Client: The target is a cupin from Acetobacteraceae: MPGMIHTHDKMIESRILTGQIKNVLYDVSAVTAGGQPVYEVAYAGNKYVRNTANVLQKTAERVRARVSNIQTLKAGDCYRIENHVYHEAIVPDDAVTATIVCMHSPSPGPIKVIGLDGYPEHLEFQRIERRAAEYMGFV

The starting minibinder is: QTFSEKVKEGFLEMYKENPKYKPQQVQAVMFVPLDKDKDKDKKDKKKEDKFQRFAHLTMSFELKKQ

Backbone model:
């Protein structure tokens, strides 16, 4: 869920290989009105399609998010995201950013994503999975 | 140095910094800008579709127990 404020159900430890990341952490509070809707990740694995779509399901939860911390990171830097902490990774739009992402210490509970009003009850996101060497174009 | 070599080096350095580290899952993730086209004369309001601006390339590692 790049470009969206979301959580993980595992601890994330990441190292920047090339490019830059701005990692933004959020304090998120439940609200009864206003704010933004929360979606939960549900999988929709389809072995007939090379790229597997992920499905987000809208919940009844609504929240407000406020920035609590911002880390600006470059190649060689590491960062950590604790499970169930809301964050957003922002990368430059004019260069490739690449990271190693290590996941461990699973924790119960769903992966959550903050959506927008007007989004449908079910959102499908298509991931493109390719070997990195095949895509780089200079191998 | 190839990208695969950079990935391996990055992983090994993370492991050295935390030797008790036993990840369930290791991925290399690339954010490749999709829209470097020359058709940026559109001044209309566009939907803010952040998840469509990048190709996300994932390389997964299988960790074998010794």
């Amino acid at each position: 869920m790049p470009g969206m404020i979301h959580t993980h159900d595992k601890m994330i430890e990441s190292r920047i290989l090339t490019g830059q990341i701005k990692n933004v952490l959020y304090d998120v509070s439940a609200v009864t009105a206003g704010g933004q809707p929360v979606y939960e990740v549900a999988y929709a694995g389809n072995k007939y399609v090379r790229n597997t779509a992920n499905v987000l399901q809208k919940t009844a939860e609504r929240v407000r998010a406020r920035v609590s911390n911002i880390q600006t990171l470059k190649a060689g830097d590491c960062y950590r995201i604790e499970n169930h902490v809301y964050h957003e990774a922002i990368v430059p739009d004019d260069a490739v950013t690449a990271t190693i992402v290590c996941m461990h210490s699973p924790s119960p509970g769903p992966i959550k994503v903050i959506g927008l009003d007007g989004y449908p009850e079910h959102l499908e996101f298509q991931r493109i999975e390719r070997r990195a060497a095949e895509y780089m174009g200079f191998v | 140095q190839t990208f695969s070599e950079k990935v391996k080096e990055g992983f090994l350095e993370m492991y050295k910094e935390n030797p008790k580290y036993k990840p369930q899952q290791v991925q290399a993730v690339m954010f490749v800008p999709l829209d470097k086209d020359k058709d940026k004369d559109k001044k209309d309001k566009k939907k803010e579709d952040k998840f469509q601006r990048f190709a996300h390339l994932t390389m997964s590692f299988e960790l074998k127990k010794q």

What is the site like?

Consultant: It centres on the target's largely hydrophobic strand from Thr97 to His104, with charged Glu13 and Arg15 nearby, and a helix bearing Ala132, Tyr135 and Met136. All structures and binding changes here are computed, not measured. The starting binder has no reliable pose. Each step edits the template, meaning the best design so far.

Client: What about isoleucine in place of Val29, lysine in place of Phe31 and alanine in place of Glu48?

Consultant: Computed binding is about level, so the template stays. Neither version settles convincingly on the target, leaving no contacts to compare.

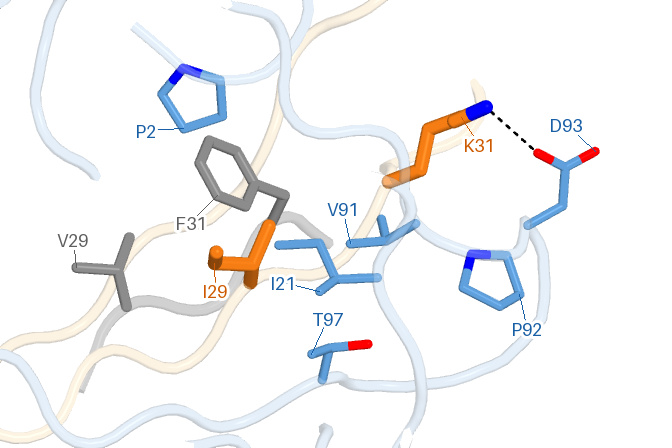
Lys31 and Ile29 near target Val91 and Thr97, with the old binder overlaid on the new pose (old side chains gray, new orange, target blue). In every panel, a dashed line is a polar contact in that particular model; a bond that most other predictions lack is treated as absent in the text.

Client: Lysine in place of Tyr21 and phenylalanine in place of Met30?

Consultant: Computed binding goes up sharply, and this becomes the template. A defined pose appears: Lys21, in a loop, forms a salt bridge with target Glu13 and rests against target His104, while Phe30, on the first strand, meets target Ala98. Charge pairing and hydrophobic burial may both contribute.

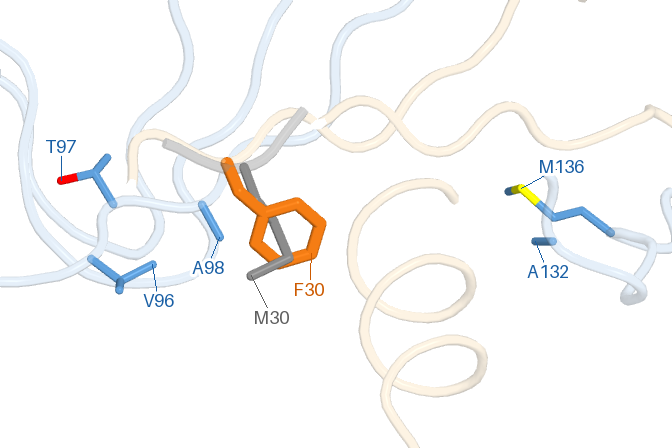
Phe30 beside target Ala98, Ala132 and Met136.

Client: Arginine in place of Phe31, valine in place of Glu48 and glutamate in place of His56?

Consultant: This outperforms the template in silico and replaces it. Arg31 gives up target Ile21 and Ala89 but keeps the backbone bond to target Thr97 and adds a hydrogen bond to target Thr99. Position 56 loosens from target Pro2, and position 48 has no lasting contact either way. The new bond may help, though no edit is isolated.

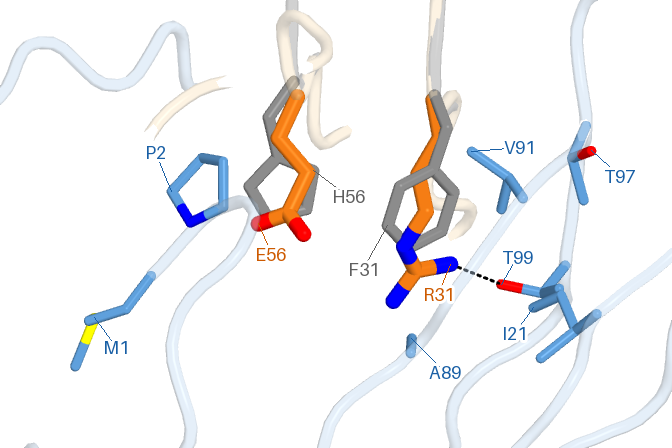
Arg31 and Glu56 with target Pro2, Val91 and Thr99.

Client: Tryptophan in place of Gln25, phenylalanine in place of Leu57 and leucine in place of Phe61?

Consultant: Computed binding drops steeply. Trp25 keeps the same contacts and Phe57 finds new partners, but Leu61 loses the ring's hold on target Ala132 and Met136. Binder Arg31 also loses its bond to target Thr99. Either loss could matter.

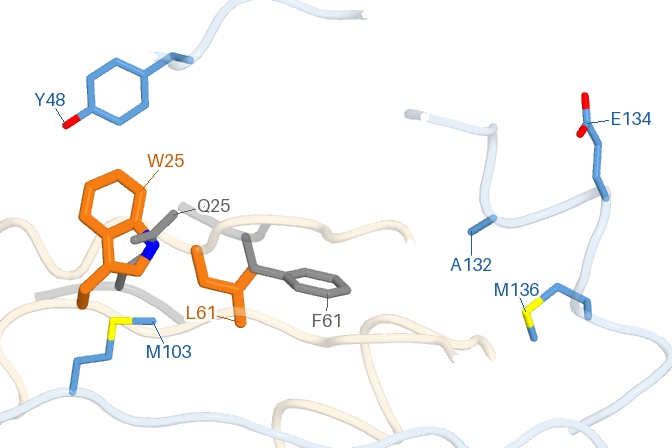
Trp25 and Leu61 with target Met103, Ala132 and Met136.

Client: Isoleucine in place of Gly10 and tyrosine in place of Pro23?

Consultant: The pair underperforms badly in silico. Ile10 adds packing from the helix, and Tyr23 hydrogen-bonds to target Glu13. However, binder Tyr15 loses its own bond to that glutamate, and binder Lys21 nears the like-charged target Arg80. The added bulk seems to disturb an existing network.

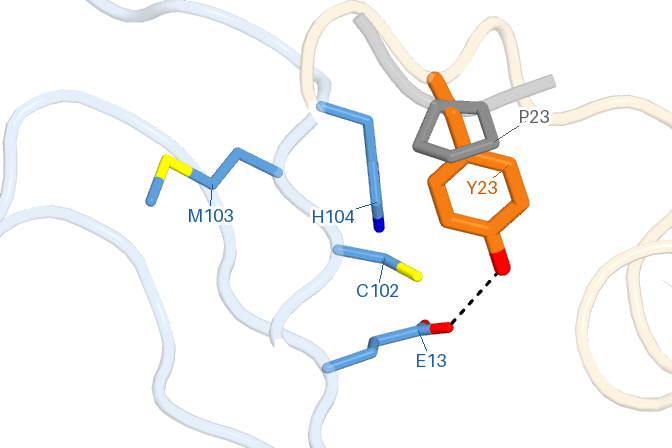
Tyr23 near target Glu13, Cys102 and His104.

Client: Aspartate in place of Lys21 and methionine in place of Lys50?

Consultant: Computed binding goes far down, and the pose becomes uncertain. Binder Lys50 has no stable contact to lose, so the likelier cause is an acid replacing the salt-bridge partner of target Glu13.

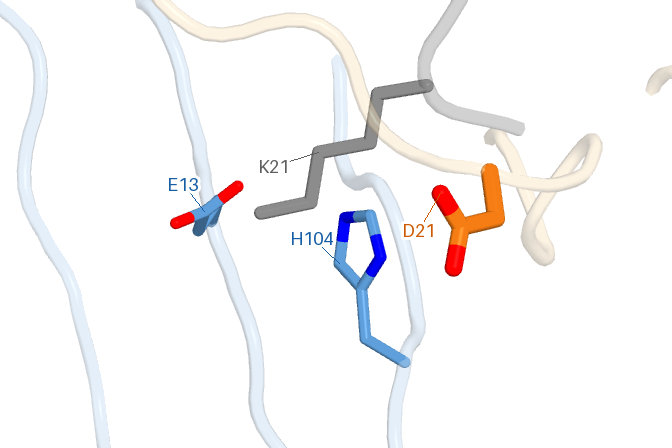
Asp21 overlaid on the earlier pose, near target Glu13 and His104.

Client: Asparagine in place of Gln27, tyrosine in place of Thr58 and aspartate in place of Ser60?

Consultant: It underperforms by a wide margin in silico. The pose shifts, and the binder's second strand loses backbone bonds to target Ile128, Arg130 and Ala132, a plausible cause. Asn27 stays paired with target Val101 but leaves target Met103.

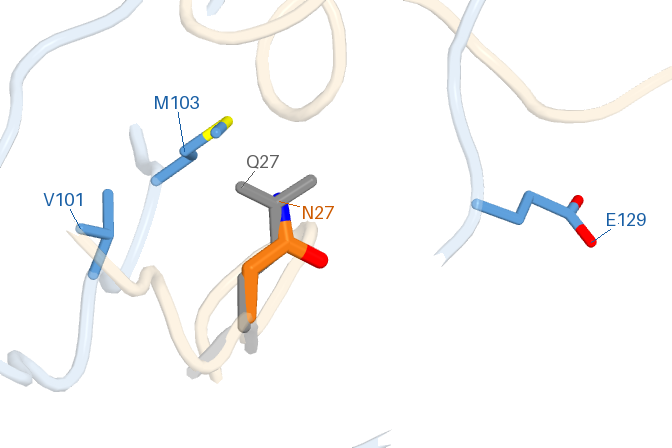
Asn27 with target Val101 and Met103.

Client: Alanine in place of Val29, methionine in place of Phe54 and valine in place of Glu56?

Consultant: Computed binding goes down. Ala29 no longer reaches target Val101, which may outweigh Val56's new backbone bond to target Ile128. Met54 keeps the ring's partners.

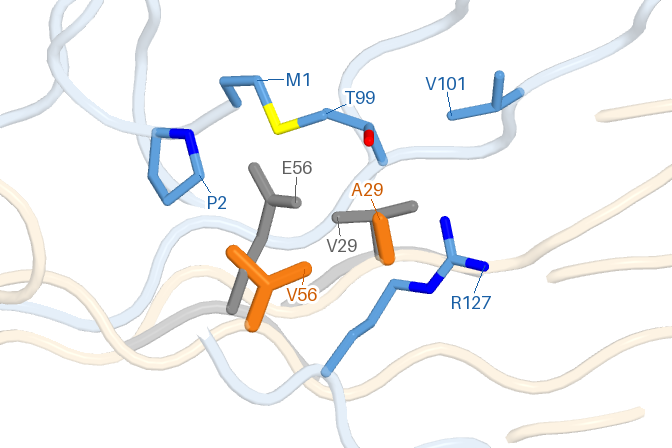
Ala29 and Val56 with target Pro2, Thr99 and Val101.

Client: Asparagine in place of Gln27, isoleucine in place of Ala28 and isoleucine in place of Leu57?

Consultant: Computed binding goes up, and all three enter the template. Where Ala28 only grazes the target, Ile28 sits against target Leu17 and Ile100. Ile57 trades target Ile128 for target Arg130, Ala132 and Tyr135, while Asn27 keeps glutamine's contacts. Fuller hydrophobic packing probably explains the gain.

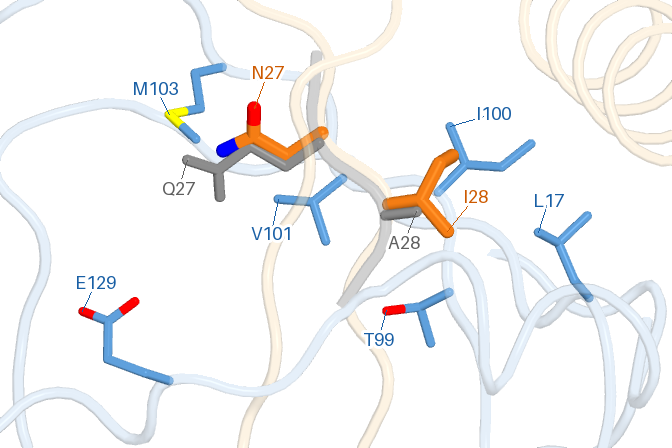
Asn27 and Ile28 among target Leu17, Ile100 and Met103.

Client: Valine in place of Ile28 and tyrosine in place of Phe54?

Consultant: In silico, it roughly ties. The shorter Val28 loses target Ile100, while Tyr54 adds a hydrogen bond to the backbone of target Ala89. These may cancel; the template stays.

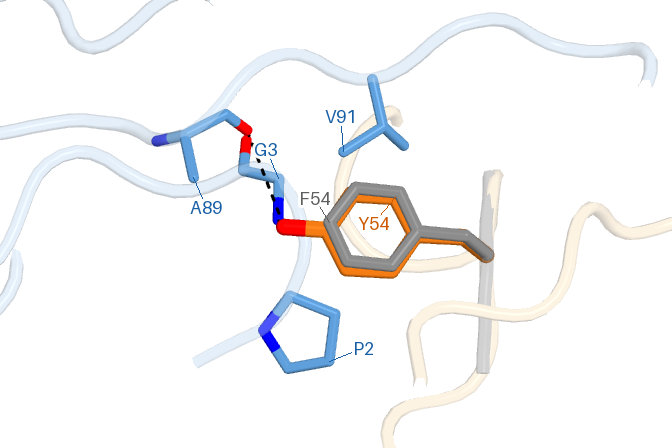
Tyr54 near target Pro2, Ala89 and Val91.

Client: Arginine in place of Tyr15, tyrosine in place of Asn27 and isoleucine in place of Val29?

Consultant: Computed binding falls heavily. On the binder's helix, Tyr15 hydrogen-bonds to target Glu13 and His104 and covers target Cys102. Arginine keeps none of this, suggesting that positive charge cannot replace the ring's fit. Tyr27 gains target Tyr48, and Ile29 matches valine's contacts.

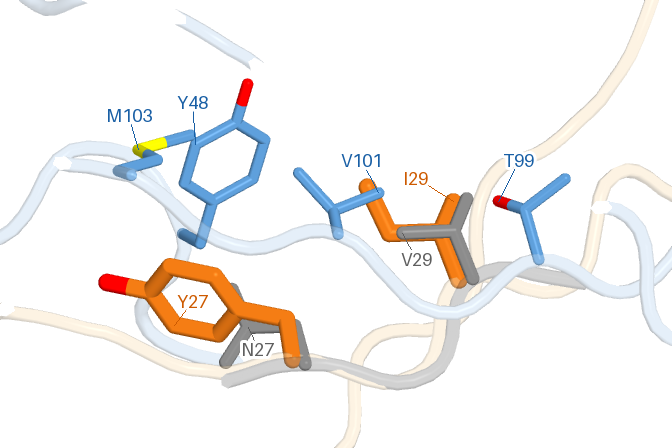
Tyr27 and Ile29 with target Tyr48, Val101 and Met103.

Client: Serine in place of Gln25 and glutamine in place of Lys36?

Consultant: Computed binding holds steady, and neither is kept. Ser25 loses packing against target Met103 but retains the backbone bond, which needs no long side chain. Position 36 remains unengaged.

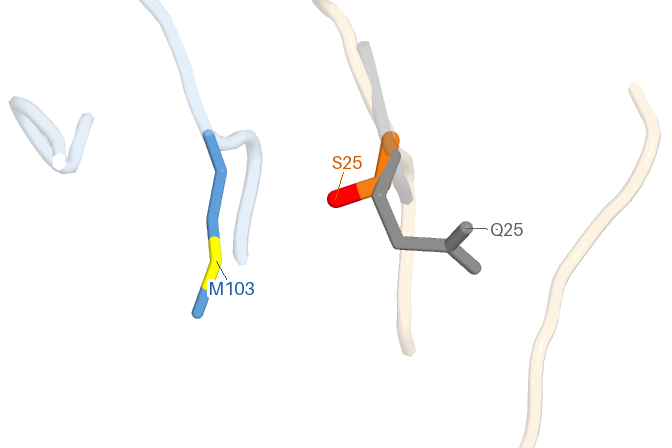
Ser25 beside target Met103.

Client: Asparagine in place of Gly10, serine in place of Gln25 and tyrosine in place of Thr58?

Consultant: It performs much like the template in silico, so nothing carries forward. Asn10 bonds to target Arg15 and Tyr58 meets target Lys47, without net benefit, while Ser25 behaves as before. Binder Thr58 already lacks stable contacts in this template, perhaps explaining why tyrosine is tolerated here.

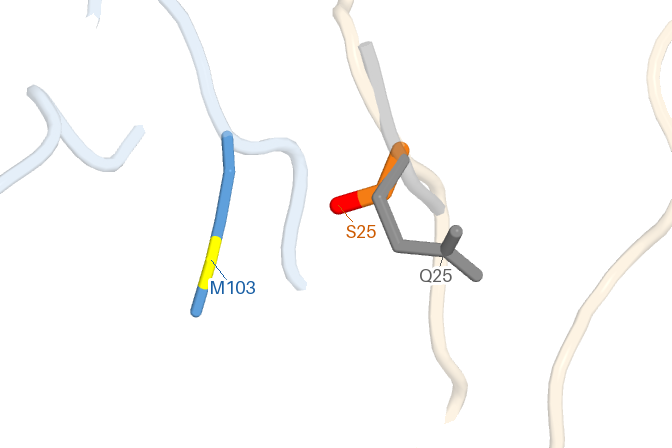
Ser25 and its target neighbour Met103.

Client: Leucine in place of Phe51 and serine in place of Gln52?

Consultant: Computed binding hardly moves, and the template stands. This binder loop lets go of target Met4, Tyr119 and a faint contact with target Pro2, so those contacts appear dispensable.

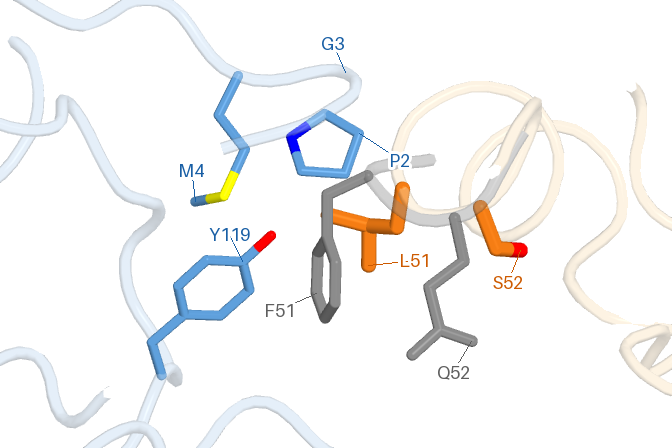
Leu51 and Ser52 with target Pro2, Met4 and Tyr119.

Client: Serine in place of Tyr15, alanine in place of Val32 and leucine in place of Ile57?

Consultant: This greatly underperforms in silico, with no dependable pose. Serine is probably too short for Tyr15's bonds, and binder Val32 and Ile57 both lean on target Tyr135 in the template, so two patches may weaken together.

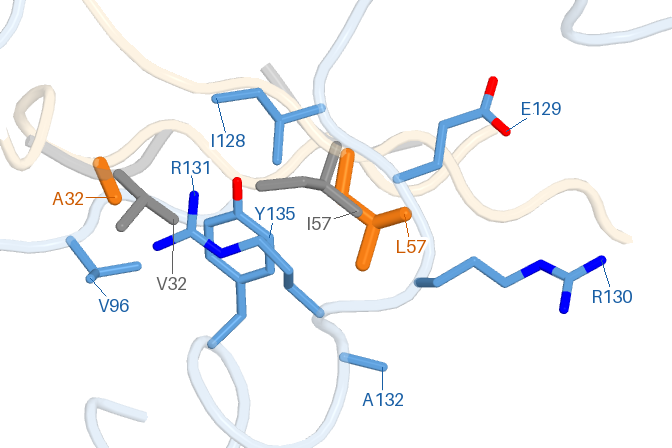
Leu57 and Ala32 near target Val96, Arg130 and Tyr135.

Client: Phenylalanine in place of Asn18, and tyrosine in place of both Phe54 and Thr58?

Consultant: It underperforms in silico. Previously unengaged, position 18 now lies against target Glu13 and Cys78 through Arg80. Tyr54 again bonds to target Ala89, and Tyr58 only brushes the surface. Binder Tyr15 loses its grip on target Glu13, possibly crowded out by Phe18.

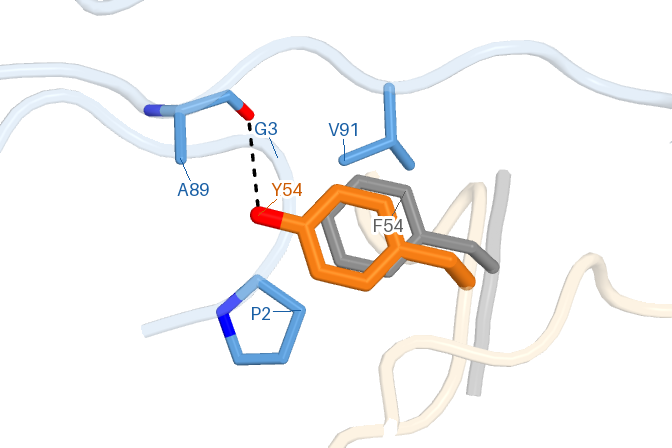
Tyr54 with target Pro2, Ala89 and Val91.

Client: Lysine in place of Asn27 and arginine in place of Phe30?

Consultant: Computed binding goes down sharply, and no clear pose remains. The template's Phe30 nestles among target Ala98, Ala132, Tyr135 and Met136. Burying a charge there is probably costly, though Lys27 may contribute.

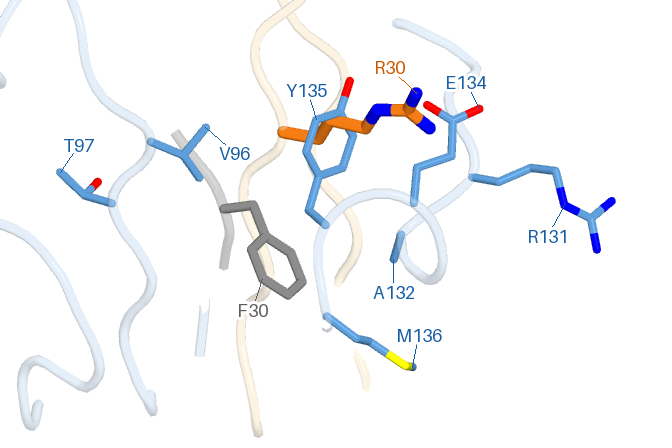
Arg30 overlaid on the earlier pose, near target Ala132, Tyr135 and Met136.

Client: Which design is best overall?

Consultant: The template carrying Lys21, Asn27, Ile28, Phe30, Arg31, Val48, Glu56 and Ile57. It far outperforms the start in silico, with a confidently predicted interface: QTFSEKVKEGFLEMYKENPKKKPQQVNIVFRVPLDKDKDKDKKDKKKVDKFQRFAEITMSFELKKQ

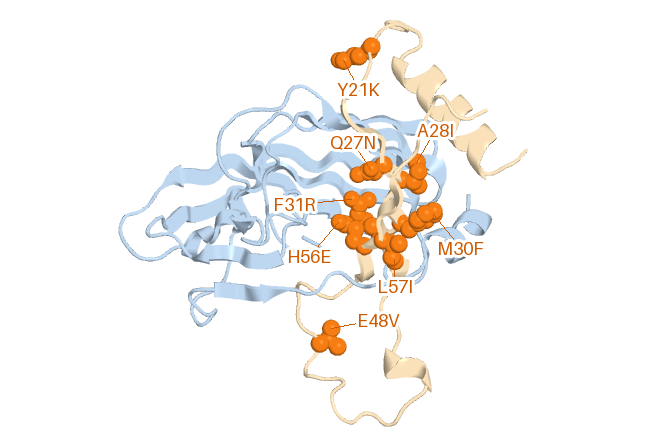
The final complex, with the target pale blue, the binder pale orange and side chains differing from the start as orange spheres.

Client: What does this target want from a binder?

Consultant: The predictions favor a strand, binder positions 24 to 31, pairing backbone to backbone with target Thr97 through Met103. It suits hydrophobic side chains: isoleucine or valine at 28, valine at 29 and phenylalanine at 30, with binder Val32 and Ile57 against target Tyr135. Binder Arg31 adds a bond to target Thr99. Facing target Glu13 and His104, the predictions favor a positive residue at 21 and tyrosine at 15. Binder positions 25, 36, 51 and 52 tolerate some change.

Since the edits come in groups, the cautions are inferences: avoid an acid at 21, a charge at 30, smaller side chains at 15, 29 or 32, and bulky neighbours that pull binder Tyr15 away from target Glu13.